# Substitutions in a minibinder against a pyrophosphokinase

The target is 2-amino-4-hydroxy-6-hydroxymethyldihydropteridine pyrophosphokinase from Candidatus Marinimicrobia.

Target sequence: MTLVALSLGSNLDQPETQVRQALTRIEQVFTNFRASSLYLTQPVGGPDQPDFVNAGAVIETSLEPAALMTYFHKLEVEFGREPSPERNLPRTLDIDLIFYGNTIHDAPELTIPHPRFHERRFVLEPLAEIAPQLIDPLSGKTIRQLLIDCPDQHRVFRTSH

Starting binder sequence: DLDELEDELVDLLVDLQLVEKALEKMAKAAASGGGDDSSGEMIKKLESIMEKVMEVMKIAQEIFKVVKKEKKDKKDKKDKKKQ

Here is the predicted structure of the unmutated complex.
């Protein structure tokens, strides 16, 4: 069993509902599930878009990263629109793999830890709620320390739900 | 069809994950229910089944890796022909 940290986001088609339903699906499949509150967040980079709803989750699994990523992509397709050749279309659900235990993997198709998570308050705030002492294997810092050191000035607001 | 096989293998791996979760719950329940010889034998049986489930899961993940590699190799050949 490996401890895995996830980040979820949606900015289309009832984003709170999308993130809650995705979290429920993940809870049904994996063990030792923990989820953060939902957060209202500003988009980072890219075209002007509606605000996101974000959450963090932690699971334990015997699935390896390749199988996990394929499963999460299947969930994204179930929640999102059909594939389009146009880029920049909003997505109803994104699921990012942040940590896979202490694994450090750097390949074009899969980078663990996620390459930009440490610069993103919308990733760090939800994970700090549920796993503040989890260690980033690249920096040796906890999630709480990464949040303190995070240069991202975008505001992240925990929702009342 | 490699896409269909990949999809079926992930579905199998998710089902095996669910079986593993169920077996852990059953083992915890057996340990909580008592310390007699029947409970001890049940726990040993559940652990043996768990080992087999994890072995099948390992084999299925090795097959999944082969399928992913075959899809990548097929894509790389296709990209070469386009150049």

All structures and binding outcomes described here are computed predictions, and none comes from an experiment.

## 1. E8T and F64L

Introducing E8T and F64L into the starting binder is predicted to be harmless but brings no gain, so neither is kept. Position 8, in helix 1, makes no stable target contact with either side chain. In helix 2, F64 lies against target A66, A67 and T70, whereas the smaller leucine reaches only A67. New contacts elsewhere, including binder K68 against target A66, may compensate.

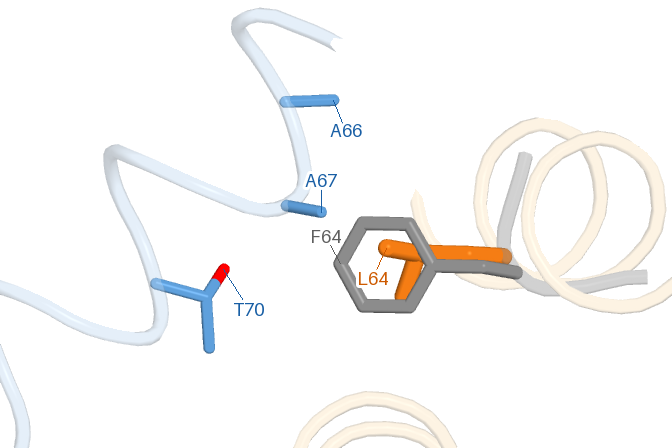
F64L beside target A66, A67 and T70, with the old side chain gray, the new one orange and target residues blue. The close-ups each come from a single predicted structure, whose polar contacts are dashed; the text counts only contacts that most of the models share.

## 2. E20Q and K21L

The helix 1 pair E20Q and K21L is predicted to be harmful. Position 20 loses its contact with target M1 and its hydrogen bond to S62. Leucine at 21 still touches target T31 but cannot replace lysine's hydrogen bonds to the backbone of E27, Q28 and F30. Either loss could be responsible.

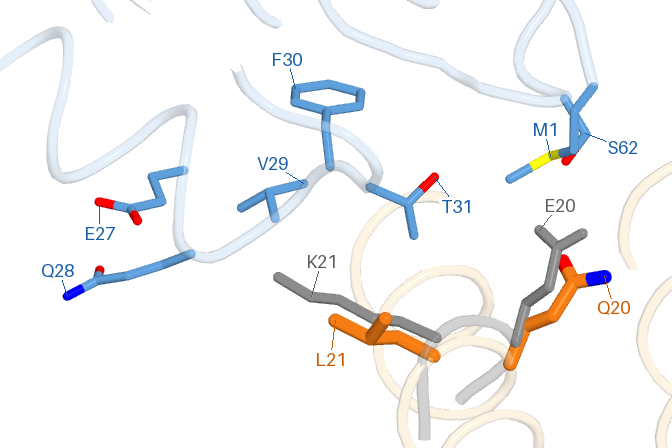
E20Q and K21L with target M1, E27 to T31, and S62.

## 3. F64Y

On its own, F64Y is predicted to be very harmful. The ring stays against target A66 and A67, but a hydrogen bond replaces its packing against T70, and binder E6 also loses its packing there. This small patch may suit a wholly nonpolar side chain better.

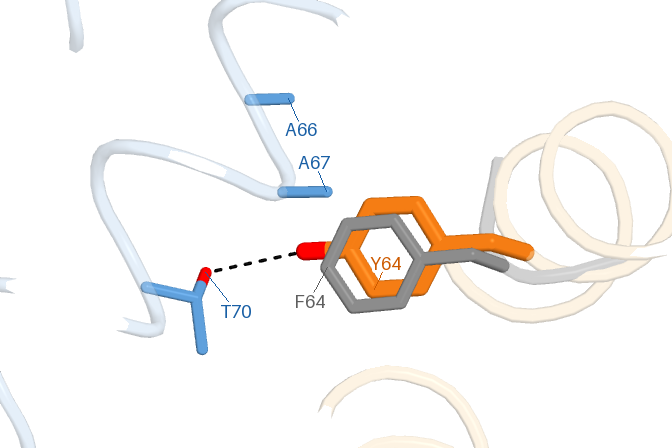
F64Y near target A66, A67 and T70.

## 4. L18G and F64Y

Combining L18G with F64Y is predicted to be very harmful. The mutant cannot be placed reliably on the target. Glycine removes the side chain that touched target V29 and may loosen helix 1, but F64Y alone already carries a large penalty.

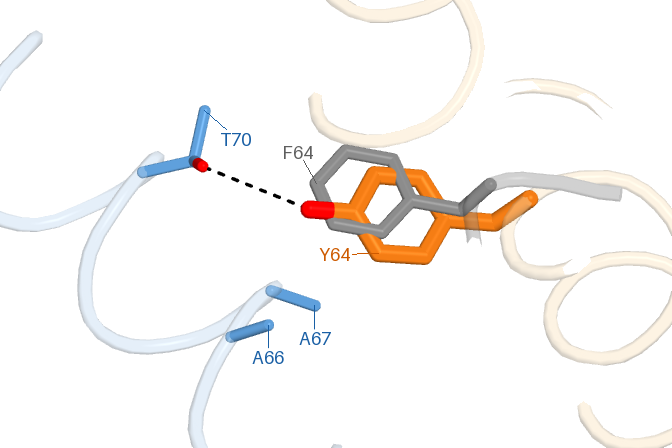
F64Y in the double mutant, with target A66, A67 and T70.

## 5. Q61K and K68E

In helix 2, Q61K with K68E is predicted to be very harmful. Binder Q61 hydrogen-bonds to the backbone of target S62 and E64 and rests against L63 and E64, while lysine engages only S62. Position 68 moves from grazing target T70 to contacting A66. Losing glutamine's bridge across the loop is a plausible cause, though this pair does not isolate it.

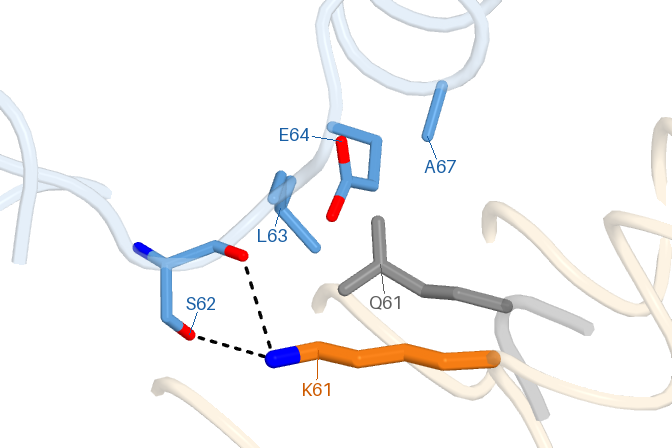
Q61K beside target S62, L63, E64 and A67.

## 6. Q61H

The single substitution Q61H is predicted to be very harmful. No dependable binding arrangement emerges. A rigid histidine ring probably cannot reproduce the bonds that glutamine's flexible amide makes to the backbone of target S62 and E64.

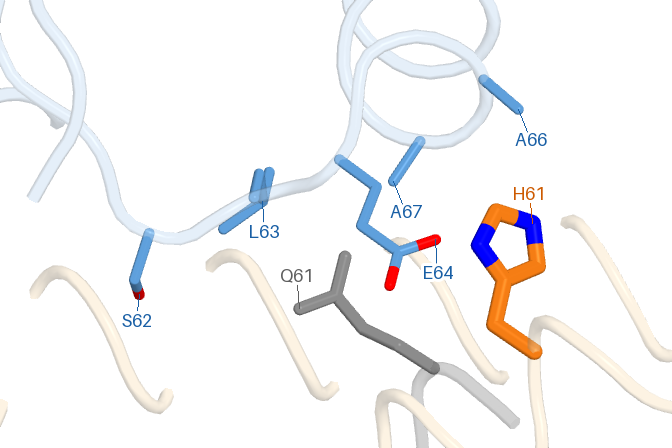
Q61H with target S62 to E64, A66 and A67.

## 7. E20D and K65E

Together, E20D and K65E are predicted to be harmful. The shorter aspartate loses the hydrogen bond to target S62 and only brushes M1. Reversing the charge at binder position 65 removes the salt bridge to target E64. The two effects cannot be separated here.

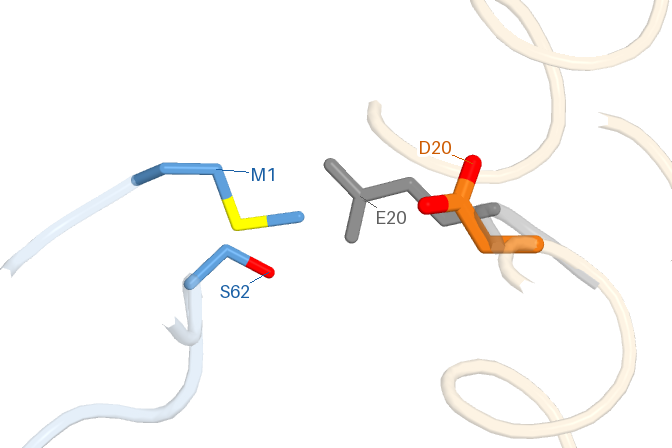
E20D near target M1 and S62.

## 8. L13V and E20D

Pairing L13V with E20D is predicted to be very harmful. Both shorten helix 1 side chains, one facing target L63 and the other M1 and S62. The mutant's placement is too uncertain to show which contacts survive.

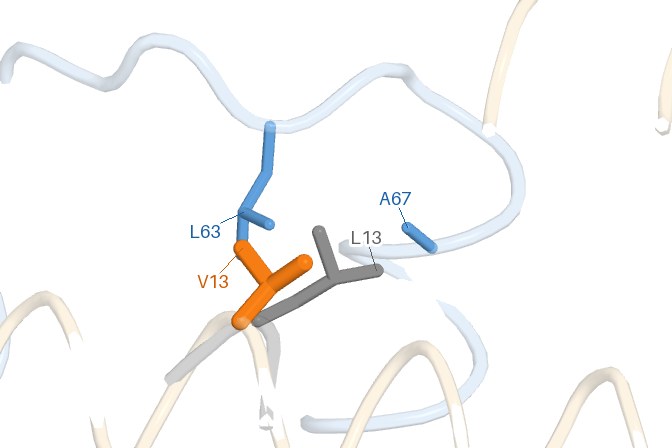
L13V beside target L63 and A67.

## 9. E6W and V10K

E6W with V10K is predicted to be very harmful, and the mutant has no well-defined position on the target. Originally, binder E6 touches target T70, and V10 touches T70 and Y71. A charge in valine's sheltered site could be costly, as could the bulk of tryptophan.

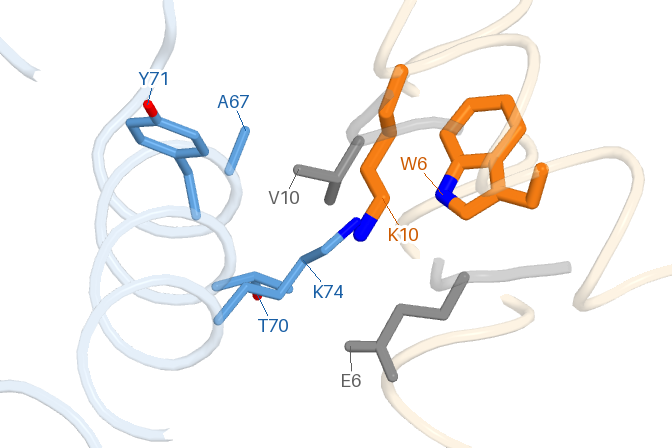
E6W and V10K laid onto the earlier design's pose, with target A67, T70, Y71 and K74.

## 10. V10L

V10L is predicted to be helpful. Leucine keeps valine's contacts with target T70 and Y71 and extends to A67 and K74, while binder K68 gains a hydrogen bond to T70. The longer nonpolar side chain appears to fill the space along the target helix better. This mutant replaces the starting binder as the best design so far.

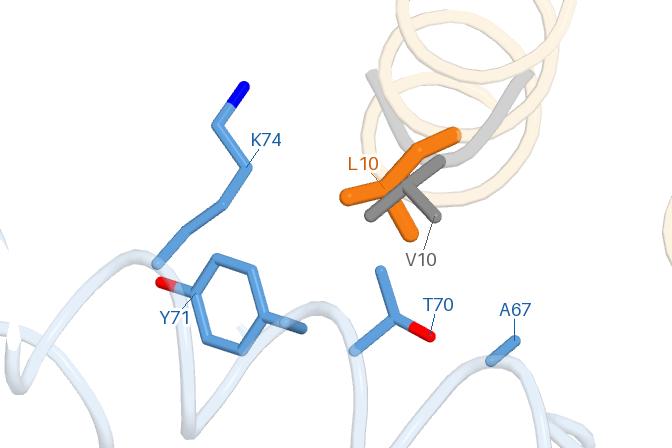
V10L against target A67, T70, Y71 and K74.

## 11. L13V

Added to the V10L design, L13V is predicted to be harmless, without a benefit, and is not retained. Valine still reaches target L63, and binder Q17 gains contacts with L63 and the S62 backbone. This casts suspicion on E20D in mutant 8, although that mutant also lacks V10L.

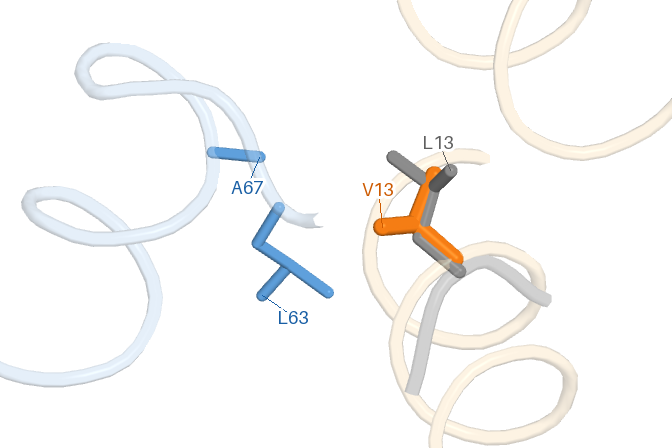
L13V with target L63 and A67.

## 12. L18N

The substitution L18N is predicted to be harmful. Leucine rests on target V29, whereas asparagine only skims Q28 and V29. Nearby, binder K21 loses its bond to the target Q28 backbone and its packing against F30. Asparagine may be too short and polar to cover V29.

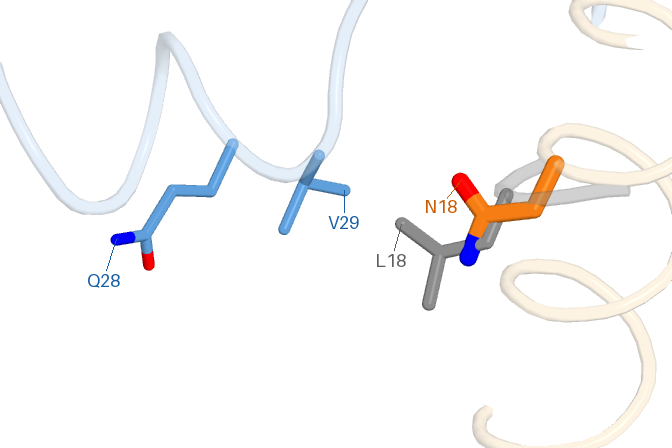
L18N near target Q28 and V29.

## 13. L10N and Q61F

Making L10N and Q61F together is predicted to be very harmful. No trustworthy complex results. The pair puts a polar amide where leucine packed against the target helix and a nonpolar ring where glutamine bonded to the target backbone, so both may contribute.

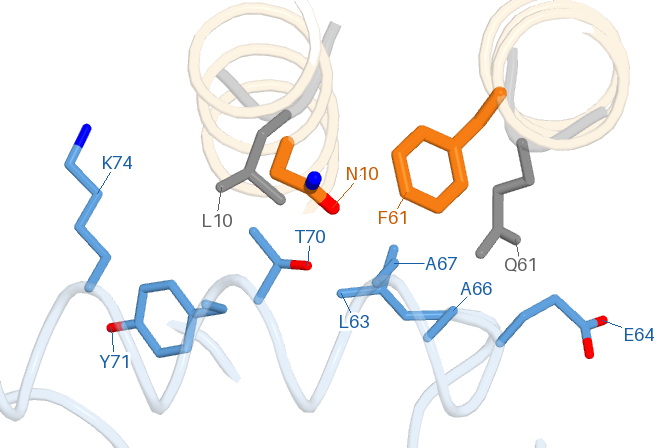
L10N and Q61F with target L63, E64, A66, A67, T70, Y71 and K74.

## 14. E6K

Near the start of helix 1, E6K is predicted to be harmful. Glutamate has only a glancing contact with target T70 in the best design so far, and lysine makes no lasting contact. These contacts do not explain the penalty.

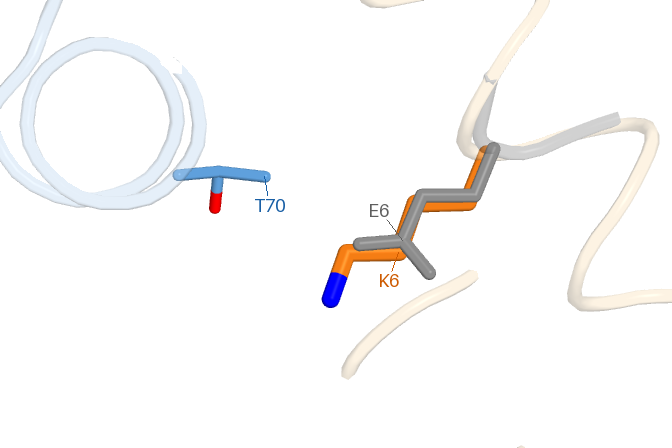
E6K beside target T70.

## 15. L18K and K21N

L18K and K21N are jointly predicted to be helpful. Lysine at 18 keeps the contact with target V29, probably through its long hydrocarbon stem. Asparagine at 21 bonds to the V29 backbone in place of E27, Q28 and F30, and still touches T31. Binder Q17 adds packing against target T61 and a bond to the S62 backbone. Neither substitution can be credited alone, and both join V10L in the best design so far.

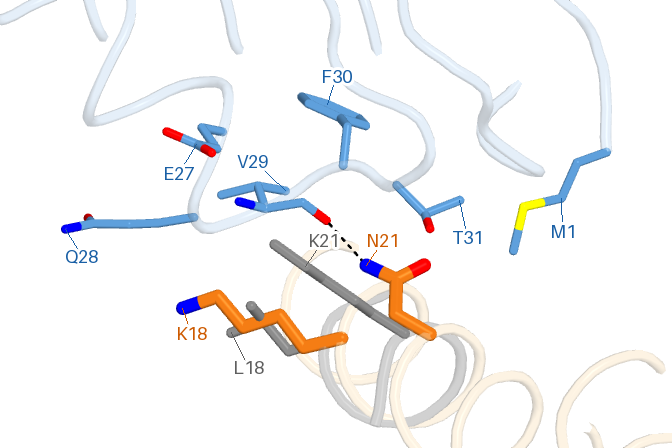
L18K and K21N with target M1 and E27 to T31.

## 16. E51K

The charge reversal E51K is predicted to be harmless. Neither side chain at this helix 2 position holds a contact with the target, consistent with the lack of change. It is not carried forward.

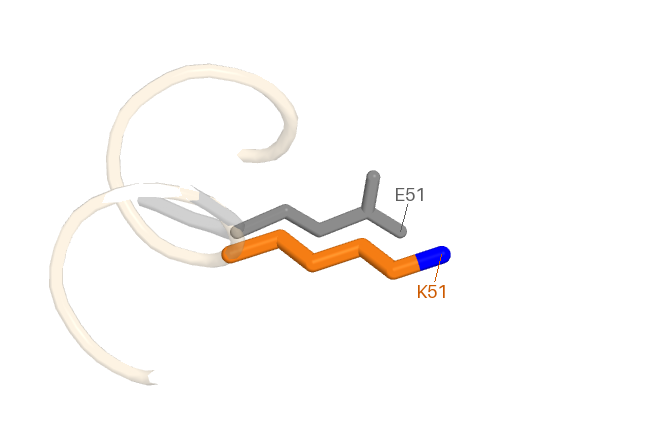
E51K, with no target residue close enough to be drawn.

## 17. M57F

M57F is predicted to be harmless but no improvement, and methionine stays. From helix 2, phenylalanine keeps the contact with target S62 and adds L63, while binder L13 loses L63. One nonpolar contact seems simply to replace another.

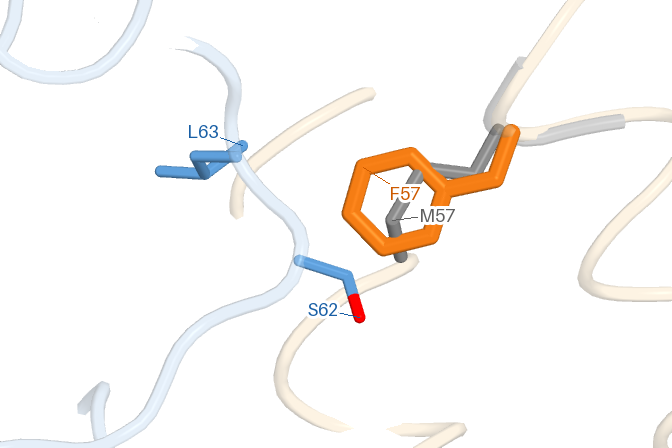
M57F near target S62 and L63.

## 18. L10M and L13F

The combination of L10M and L13F is predicted to be very harmful. Both positions keep their contacts, with methionine adding target K74 and phenylalanine adding A67. However, the salt bridge to K74 shifts from binder D11 to D7, and binder Q17 loses its bond to the target S62 backbone. The extra bulk may displace helix 1, though the contacts do not clearly account for so large a penalty.

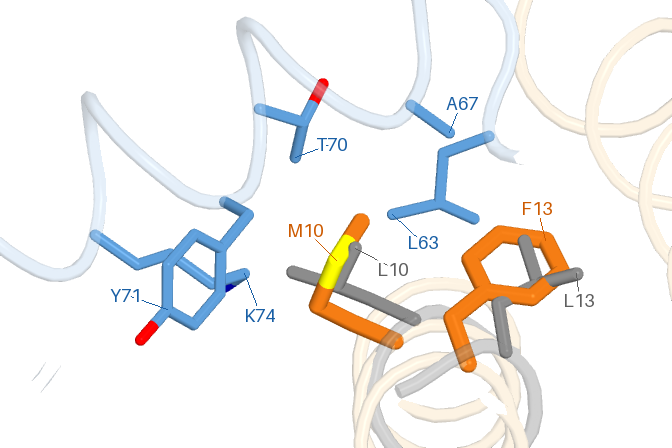
L10M and L13F with target L63, A67, T70, Y71 and K74.

## The final design and the target's preferences

The best design overall carries V10L, L18K and K21N. It is predicted to be far better than the starting binder, and its interface is modelled with confidence.

Final binder sequence: DLDELEDELLDLLVDLQKVENALEKMAKAAASGGGDDSSGEMIKKLESIMEKVMEVMKIAQEIFKVVKKEKKDKKDKKDKKKQ

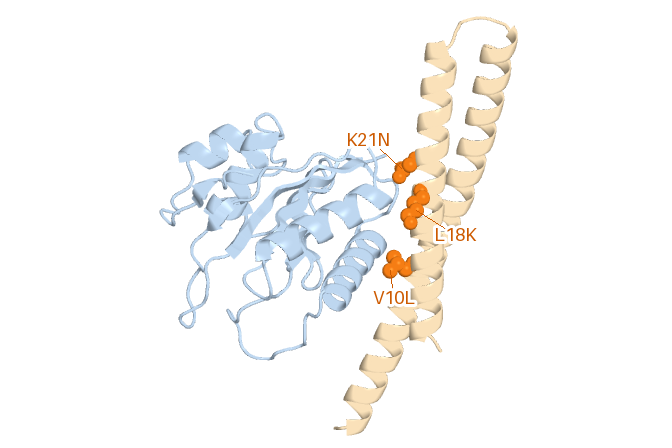
The final complex, with the target pale blue, the binder pale orange and the side chains changed by V10L, L18K and K21N as orange spheres.

The predictions favor a nonpolar center of well-matched size. Leucine at binder position 10 covers target A67, T70 and Y71, and binder V14 meets V29 and Y71. Position 13 accepts leucine or valine against target L63, and position 57 accepts methionine or phenylalanine against S62. Position 64 suits phenylalanine, with leucine tolerated alongside E8T. Position 18 appears to need enough hydrocarbon to reach target V29, as leucine and lysine provide.

Around this center, the predictions favor polar side chains that reach the target's backbone and hydroxyl groups. Glutamine at 61, bonded to target S62 and E64, is the best-supported case. Binder Q17, E20 and N21 add hydrogen bonds around target T61, S62 and V29, while binder D11 and K65 form salt bridges with target K74 and E64, respectively.

The single substitutions predicted to be harmful, and so best avoided, are F64Y, Q61H, L18N and E6K. Evidence from pairs also argues, less directly, against polar residues at 10, methionine at 10 with phenylalanine at 13, replacing E20, and reversing the charge at 65.